Scientist: The target is a (2Fe-2S)-binding protein from Eubacteriales, possibly a single domain of it: MTAEEYIKDKLTKTCPCTQVTRLKIKEAIAGGADSLDKIKQATGAMTGCCKGRRCRGSIEEMLKDSKNE

The starting antibody Fv, numbered sequentially along its heavy (H:) and light (L:) chains, is: VH: EVQLLESGGGVVQPGGSLRLSCAASGFRLYWATMNWVRQAPGRGLEWVSAIGAFYDTTYYADSVKGRFTISRDNSKNTLYLQMNSLRAEDTAVYYCAKEHRKYIGGQRGKFIGYWGQGTLVTVSS VL: DIVMTQSPLSLPVTPGEPASISCRSSQSLLDSNGNNYLDWYLQKPGQSPQLLIYLASNRASGVPDRFSGSGSGTDFTLKISRVEAEDVGVYYCMQNVDDRPTFGQGTRLEIK

Predicted complex (target, then binder):
């Protein structure tokens, strides 16, 4: 159970243009980045050629999941 | 709101074993570094063990290394401490505690921000 | 391991007067990001510890502004500008710069 989620997070490149993984984004969120701008600054996500068009939704979902209320 | 509820404490003989549980609510355990901290009766606080967020990297105080095992089940949102080869000096209230990380003026910081009520372990012959 | 030394270990105070608690570490608690990983906790009688100050000088939510933290590197101070009856308990400093937290011995604050 836990291992499956970790493997997905480690290997999935949420932002392919910049090679930023789900894990890197979650680490930034866990470290206190609570907005898209803070996540962008902490990880480099959404700075590639697509300017976040491909990954913005996934990052927003991860932010929501981190609160899980 | 973050809540932590320890259980599994009790009276055990030296050399015995106990497993402590910490039920977490208000956050997903997978996202958090978690700690066990203990306090012997009338004594100060002593850190016991930690398990890291996302990947289960574990850390132990020298006094418990090889005898205690920290673990968690993220599907049950529950942290565990398996205590083996218990000694009289392990008698304490055991607290579950959650690390919190926060941006402070653009800087990342970390601290233990949330504590449970504790569960008492008594090791006596 | 990093040794944390508190002084005094016992602190009787008259209500309304200031109090000051010192905490010294055997190694610097300042990391490369400029954070001092020194926290202060209060354990009121019969309760679990509660966070007062994090990262040397930041008050936790709900903590009155009469509590303040200061210091850097190896020397830190917790000050209470006017002690109230609800402030009684044991105060602990804790470091977490190396992911192996260690606590000071505790300072018991008592009224009188």
């Amino acid at each position: 159970m836990t291992a499956e989620e970790y493997i997905k997070d480690k290997l999935t490149k949420t932002c392919p243009c910049t090679q930023v993984t789900r894990l890197k984004i979650k680490e930034a969120i866990a470290g206190g980045a609570d907005s898209l701008d803070k996540i962008k600054q902490a990880t480099g996500a959404m700075t590639g050629c697509c300017k976040g068009r491909r990954c913005r939704g996934s990052i927003e979902e991860m932010l929501k999941d981190s609160k899980n209320e | 709101e973050v809540q932590l509820l320890e259980s599994g404490g009790g009276v055990v003989q030296p050399g015995g074993s106990l497993r402590l549980s910490c039920a977490a609510s208000g956050f997903r355990l997978y996202w958090a570094t978690m700690n066990w901290v203990r306090q012997a009766p009338g004594r100060g606080l002593e850190w016991v063990s930690a398990i890291g967020a996302f990947y289960d990297t574990t850390y132990y105080a020298d006094s418990v290394k090889g005898r205690f095992t920290i673990s968690r089940d993220n599907s049950k949102n529950t942290l565990y401490l398996q205590m083996n080869s218990l000694r009289a000096e392990d008698t304490a209230v055991y607290y579950c505690a959650k690390e919190h990380r926060k941006y402070i003026g653009g800087q990342r910081g970390k601290f233990i921000g949330y504590w449970g009520q504790g569960t008492l372990v008594t090791v006596s012959s | 391991d990093i040794v944390m030394t508190q002084s005094p270990l016992s602190l009787p105070v008259t209500p309304g007067e200031p109090a000051s608690i010192s905490c010294r570490s055997s190694q610097s608690l300042l990391d490369s990001n400029g954070n001092n990983y020194l926290d202060w906790y209060l354990q009121k009688p019969g309760q679990s510890p509660q966070l007062l100050i994090y990262l040397a000088s930041n008050r936790a939510s709900g903590v009155p502004d009469r509590f303040s933290g200061s210091g850097s590197g190896t020397d830190f101070t917790l000050k209470i500008s006017r002690v109230e009856a609800e402030d009684v308990g044991v105060y602990y400093c804790m470091q977490n710069v190396d992911d192996r937290p260690t606590f000071g011995q505790g300072t018991r604050l008592e009224i009188k």

Colleague: All structures and outcomes here are computed rather than measured, with each mutation's effect inferred from how a predicted complex is rated.

Scientist: Does the H:Y30R mutant show enhanced predicted affinity over the starting design?

Colleague: No, it is comparable. In CDR-H1, this trades an aromatic ring for a flexible, positively charged side chain. Neither the starting design nor the mutant is placed reliably on the target, so there are no dependable contacts to compare.

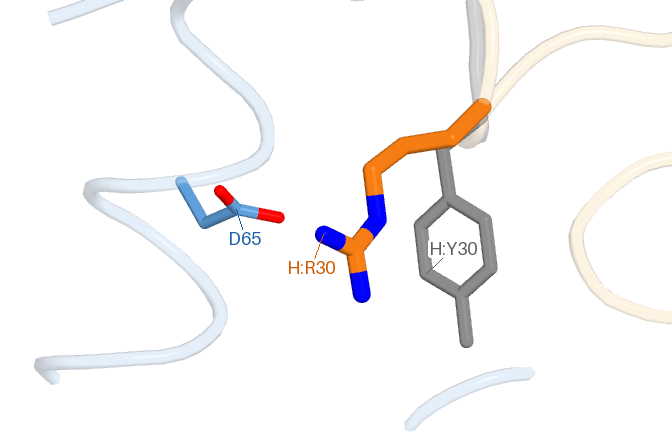
H:Y30R near the target's Asp65, with the old binder laid onto the new pose, the old side chain in gray, the new one in orange and target residues in blue. Dashes in these pictures mark polar contacts in a single prediction; only those that persist from model to model count as bonds in the text.

Scientist: Is H:Y30G predicted to improve binding, or is it a liability?

Colleague: It's a predicted liability. Glycine removes the side chain and frees the backbone, which might loosen the loop. The docking remains uncertain, so that is only an inference.

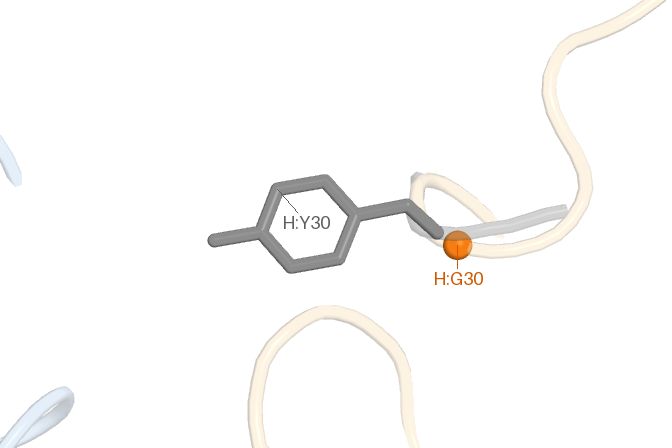
H:Y30G, with the old binder laid onto the new pose and no target residue close enough to draw.

Scientist: Can you tell me whether H:Y30F improves the modelled affinity?

Colleague: No, modelled affinity drops. Phenylalanine keeps the ring and loses only the hydroxyl. Since arginine is tolerated, this position may prefer a side chain that can hydrogen-bond, though there is no trustworthy pose to confirm it.

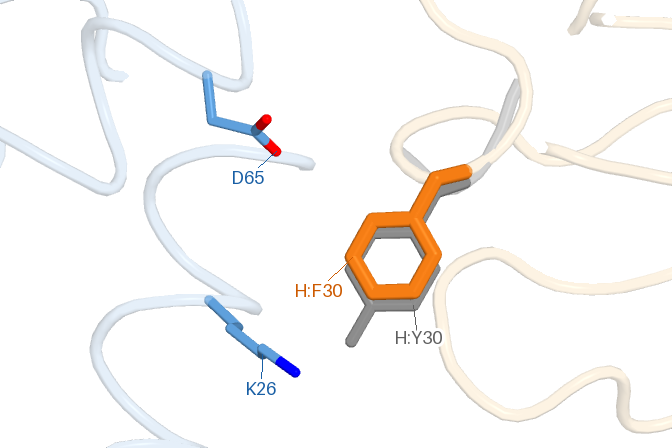
H:Y30F with the target's Lys26 and Asp65, the old binder laid onto the new pose.

Scientist: Does the H:G26D mutant show enhanced predicted affinity?

Colleague: No, it is comparable. Adding a short acidic side chain at the start of CDR-H1 leaves the binding position unresolved, and the starting design stays the best design so far.

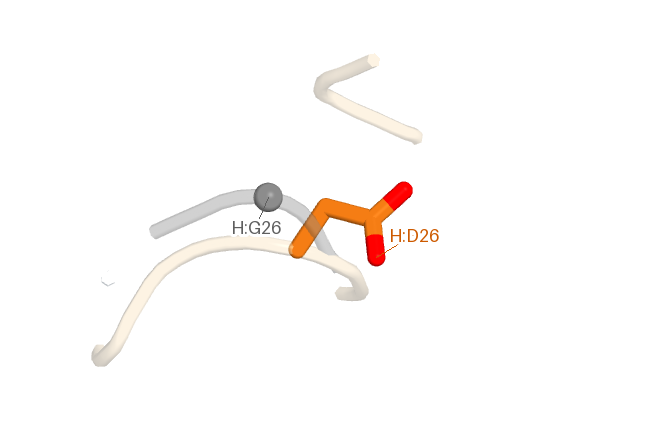
H:G26D, with no target residue near enough to show.

Scientist: Does H:F54Y help predicted binding, or hurt it?

Colleague: It hurts in the prediction. This adds a hydroxyl to a CDR-H2 ring, making its tip longer and more polar. With both complexes uncertain, contacts can't explain the loss.

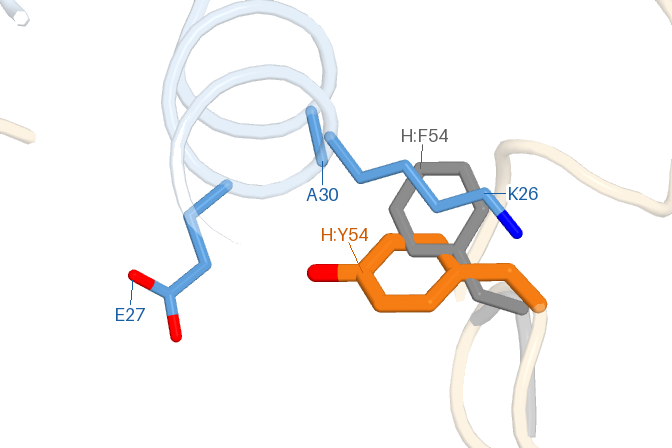
H:F54Y with the target's Lys26, Glu27 and Ala30, the old binder laid onto the new pose.

Scientist: Can you tell me whether H:W31Y improves the computed affinity?

Colleague: No, computed affinity is steady. In CDR-H1, tyrosine is smaller than tryptophan but still offers an aromatic face and a hydrogen-bond donor. That resemblance may be enough, although neither version docks convincingly.

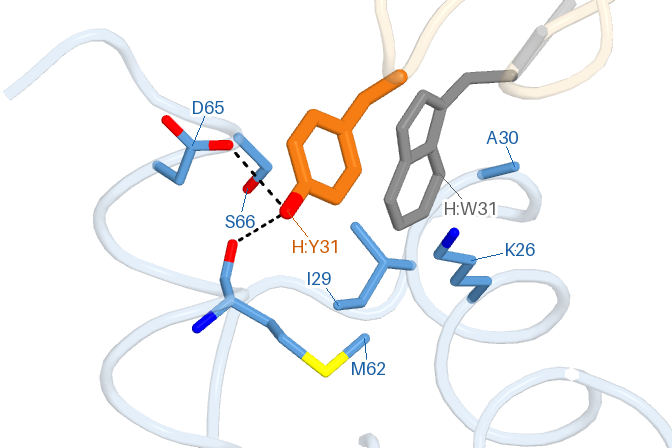
H:W31Y among the target's Lys26, Ile29, Ala30, Met62, Asp65 and Ser66.

Scientist: Is predicted affinity enhanced in the H:F54D mutant?

Colleague: No, it is diminished. A hydrophobic ring gives way to a small carboxylate, which is costly to shield from water. Along with the tyrosine result, this suggests that a polar tip is unwelcome here, but the pose is still unsettled.

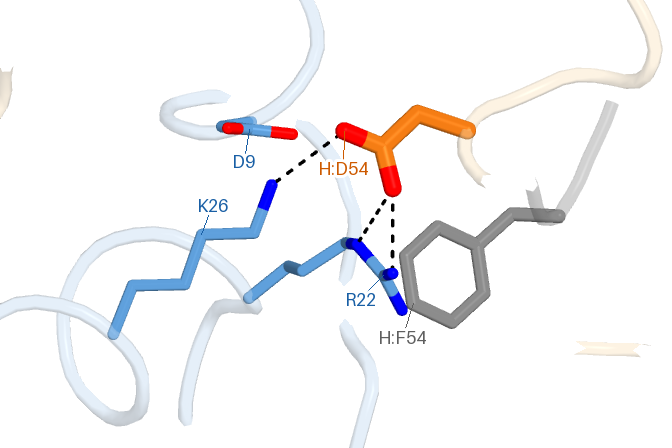
H:F54D with the target's Asp9, Arg22 and Lys26, the old binder laid onto the new pose.

Scientist: Does H:Y30Q improve modelled binding, or is it a liability?

Colleague: Neither; it's predicted to be neutral. Again no contacts can be relied on, but the pattern holds. Glutamine and arginine can hydrogen-bond through their side chains and match tyrosine, while glycine and phenylalanine cannot and fall behind.

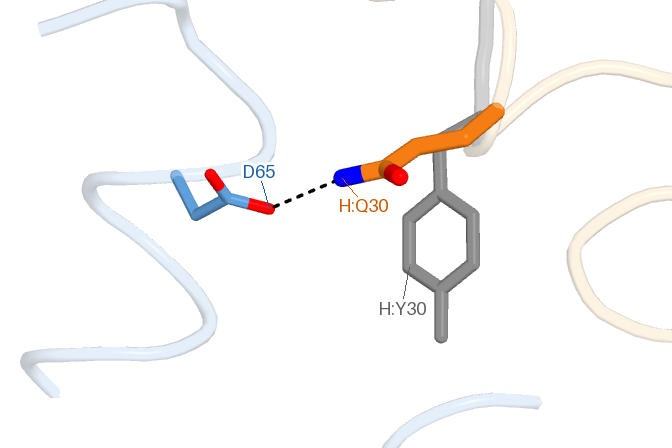
H:Y30Q near the target's Asp65, the old binder laid onto the new pose.

Scientist: I'd like to know whether H:W31E improves the predicted affinity.

Colleague: No, predicted affinity drops. Glutamate removes the aromatic surface that tyrosine preserves and adds a negative charge. Either change could be responsible, and the uncertain docking can't separate them.

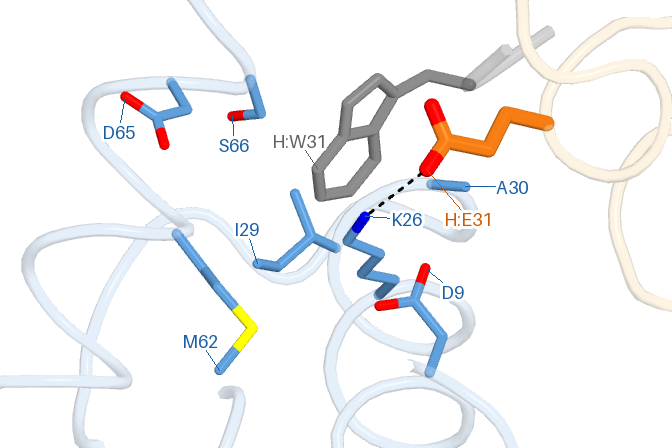
H:W31E with nearby target residues including Lys26, Ile29, Met62 and Asp65.

Scientist: Does the H:F54W mutant show enhanced computed affinity?

Colleague: No, it is comparable. Tryptophan is larger than phenylalanine but still mostly hydrophobic, so extra bulk alone seems not to be penalized. The placement remains doubtful, and we keep the starting design.

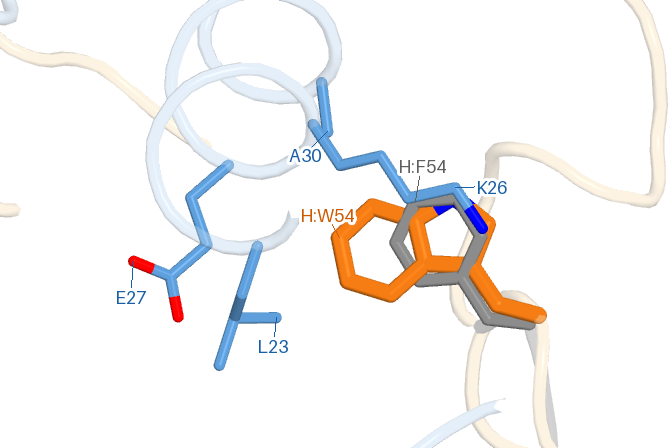
H:F54W with the target's Leu23, Lys26, Glu27 and Ala30, the old binder laid onto the new pose.

Scientist: Is H:R101H expected to improve binding, or is it a liability?

Colleague: It improves predicted binding and becomes the best design so far. With arginine at this CDR-H3 position, the complex has no reliable arrangement. With histidine it does, and H:His101 rests against the target's Ala30 and Gly31 at the end of a helix. Those small residues leave a shallow surface, which plausibly suits a compact, largely uncharged ring better than a long cation.

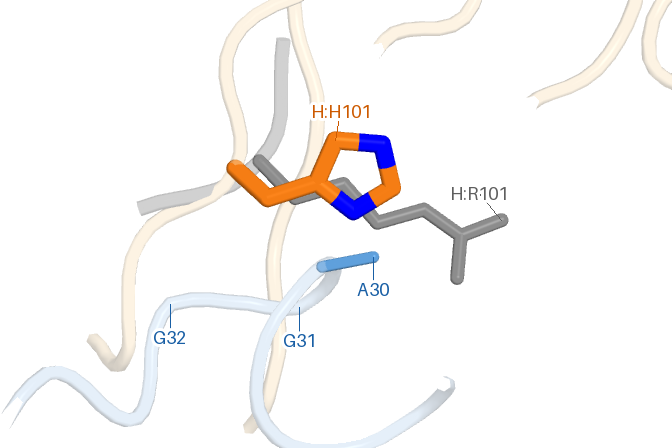
H:R101H beside the target's Ala30, Gly31 and Gly32.

Scientist: With H:His101 carried forward, does H:G113D improve the modelled affinity?

Colleague: No, modelled affinity is steady. Neither glycine nor aspartate at this position near the end of CDR-H3 keeps in contact with the target, so the added charge has no evident partner there. We leave the glycine in place.

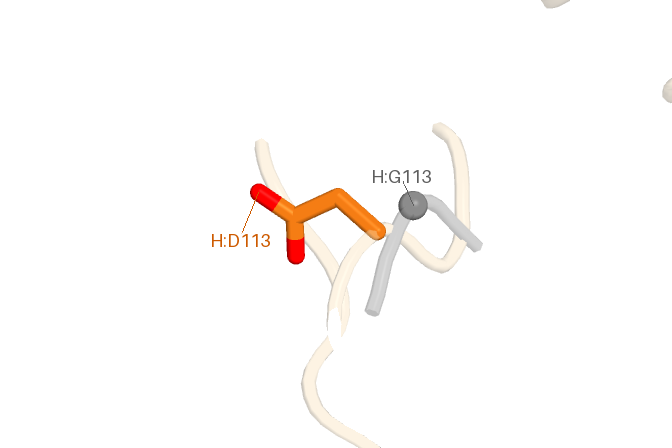
H:G113D, with no target residue within drawing distance.

Scientist: Does the H:F54L mutant show enhanced predicted affinity over the best design so far?

Colleague: Yes, greatly enhanced, and we keep it. H:Phe54 lies against the target's Lys26 and Ala30. H:Leu54 holds both and also reaches Glu27, while H:Tyr30 loses its packing against the target's Lys26.

Lysine and glutamate have hydrocarbon stems beneath their charged tips, and with alanine they can form a nonpolar patch on a helix. I infer that branched leucine fits this patch better than a flat ring does. A nonpolar patch also agrees with tryptophan being tolerated and tyrosine and aspartate faring worse, though those mutants lack H:His101.

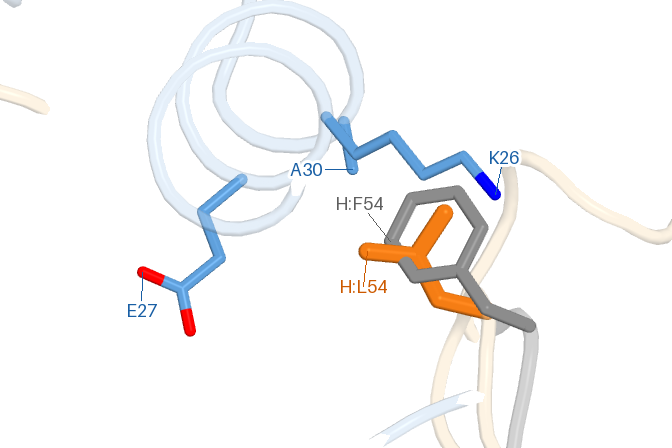
H:F54L against the target's Lys26, Glu27 and Ala30.

Scientist: Does L:P101L improve predicted binding, or is it a liability?

Colleague: Neither; it's neutral in the prediction. Leucine lifts proline's backbone constraint in CDR-L3, but neither residue engages the target consistently. The best design so far is still the one with H:His101 and H:Leu54.

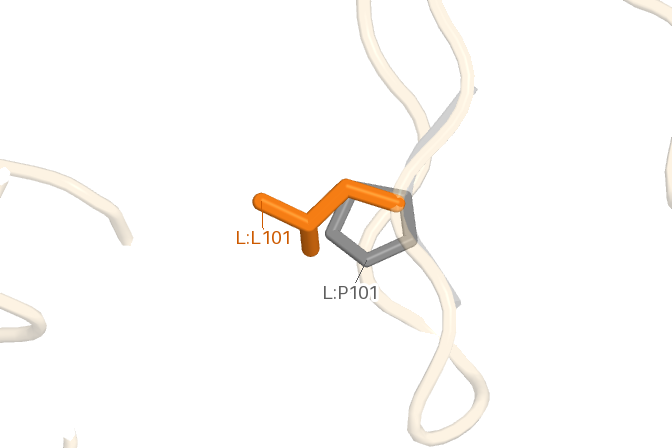
L:P101L, with no target residue close enough to appear.

Scientist: Can you tell me whether H:R108H improves the computed affinity?

Colleague: No, computed affinity drops. H:Arg108 in CDR-H3 touches the target's Gly31. Histidine keeps that contact and adds a hydrogen bond to the Gly31 backbone, and H:Tyr30 regains the target's Lys26. However, H:His101 comes away from the target's Ala30, and H:Tyr103 from its Ala42.

Perhaps the shorter side chain makes its hydrogen bond at the expense of how the rest of the loop sits. A local gain need not improve the whole interface, and we retain the arginine.

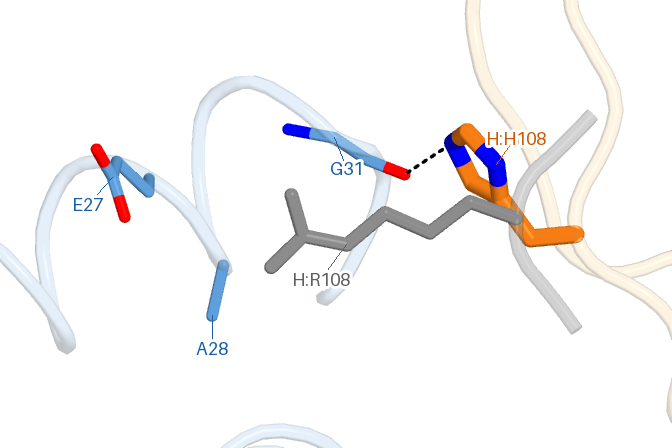
H:R108H with the target's Glu27, Ala28 and Gly31.

Scientist: Does the H:I104E mutant show enhanced predicted affinity?

Colleague: Yes, enhanced, making it the best design so far. H:Ile104 in CDR-H3 has no lasting contact with the target, whereas H:Glu104 forms a salt bridge with the target's Lys38. Next door, H:Tyr103 gains a backbone hydrogen bond to that lysine and settles against both it and the target's Gln41. The charge pair probably anchors this part of the loop on the helix.

H:His101 loses the target's Ala30 here too, so that loss alone is unlikely to explain the H:R108H result.

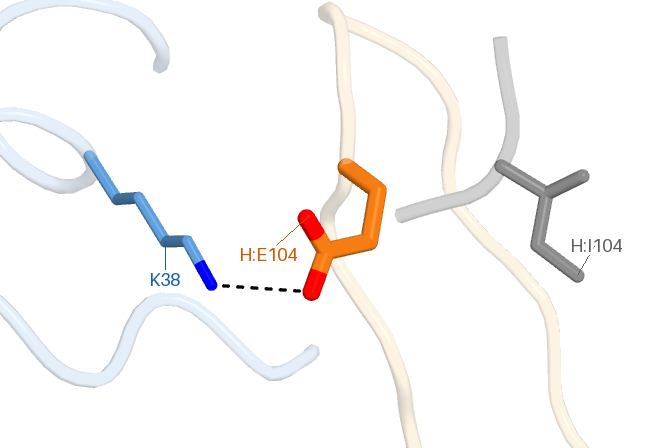
H:I104E with the target's Lys38, the old binder laid onto the new pose.

Scientist: Is H:G106N predicted to improve binding, or is it a liability?

Colleague: It's a predicted liability. H:Gly106 only grazes the target's Gln41, and asparagine makes no persistent contact in its place. The salt bridge from H:Glu104 to the target's Lys38 disappears, as does the contact between H:Tyr103 and Gln41. Glycine may allow a bend in CDR-H3 that positions those neighbors, so it stays.

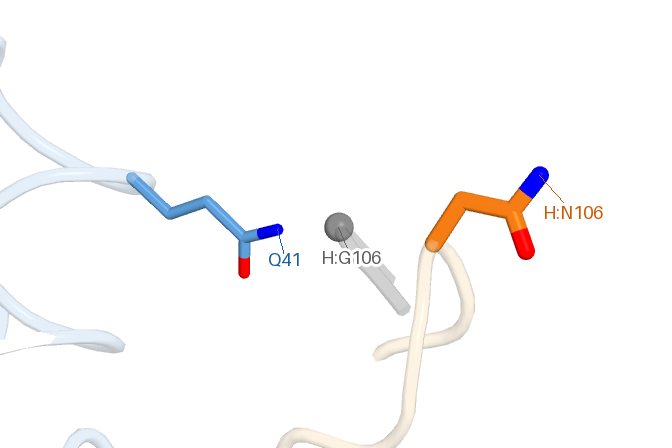
H:G106N near the target's Gln41.

Scientist: Which design comes out best overall?

Colleague: The one carrying H:R101H, H:F54L and H:I104E: VH: EVQLLESGGGVVQPGGSLRLSCAASGFRLYWATMNWVRQAPGRGLEWVSAIGALYDTTYYADSVKGRFTISRDNSKNTLYLQMNSLRAEDTAVYYCAKEHHKYEGGQRGKFIGYWGQGTLVTVSS VL: DIVMTQSPLSLPVTPGEPASISCRSSQSLLDSNGNNYLDWYLQKPGQSPQLLIYLASNRASGVPDRFSGSGSGTDFTLKISRVEAEDVGVYYCMQNVDDRPTFGQGTRLEIK

It is predicted to bind far better than the starting design. Its modelled interface is only moderately confident, and whether it really binds is unknown.

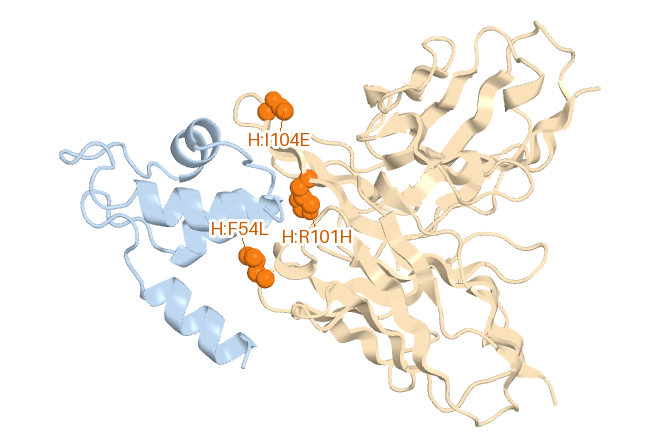
The whole final complex, with the target in pale blue, the binder in pale orange and the side chains that differ from the start as orange spheres.

Scientist: So what does this target want from a binder?

Colleague: The predictions favor heavy-chain loops covering a mostly helical surface. In CDR-H2, they favor a branched nonpolar side chain, H:Leu54, on the target's Lys26, Glu27 and Ala30. Beside it, H:Tyr55 lies along the target's Glu5, Tyr6, Asp9 and Leu23 and hydrogen-bonds to Asp9, while H:Asp56 touches the target's Thr2. Those two binder positions are never varied, so their preferences are untested.

In CDR-H1, the predictions favor a hydrogen-bonding side chain at H:30 and an aromatic one at H:31, although those comparisons rest on uncertain poses. The final model agrees with them. H:Tyr30 hydrogen-bonds to the target's Glu5 and Lys26, and H:Trp31 covers the target's Lys26, Ile29, Met62 and Ser66 while hydrogen-bonding to Asp65. The untested H:Arg28 forms a salt bridge with that same aspartate.

In CDR-H3, they favor a compact histidine at H:101 against the target's Gly31 and an acidic side chain at H:104 to pair with the target's Lys38. Between them, H:Tyr103, also untested, spans the target's Gly32, Ala33, Lys38, Gln41 and Ala42.

They argue against glycine or phenylalanine at H:30, glutamate at H:31, and tyrosine or aspartate at H:54. They also favor keeping H:Gly106 and H:Arg108, since the replacements tried cost contacts elsewhere in CDR-H3.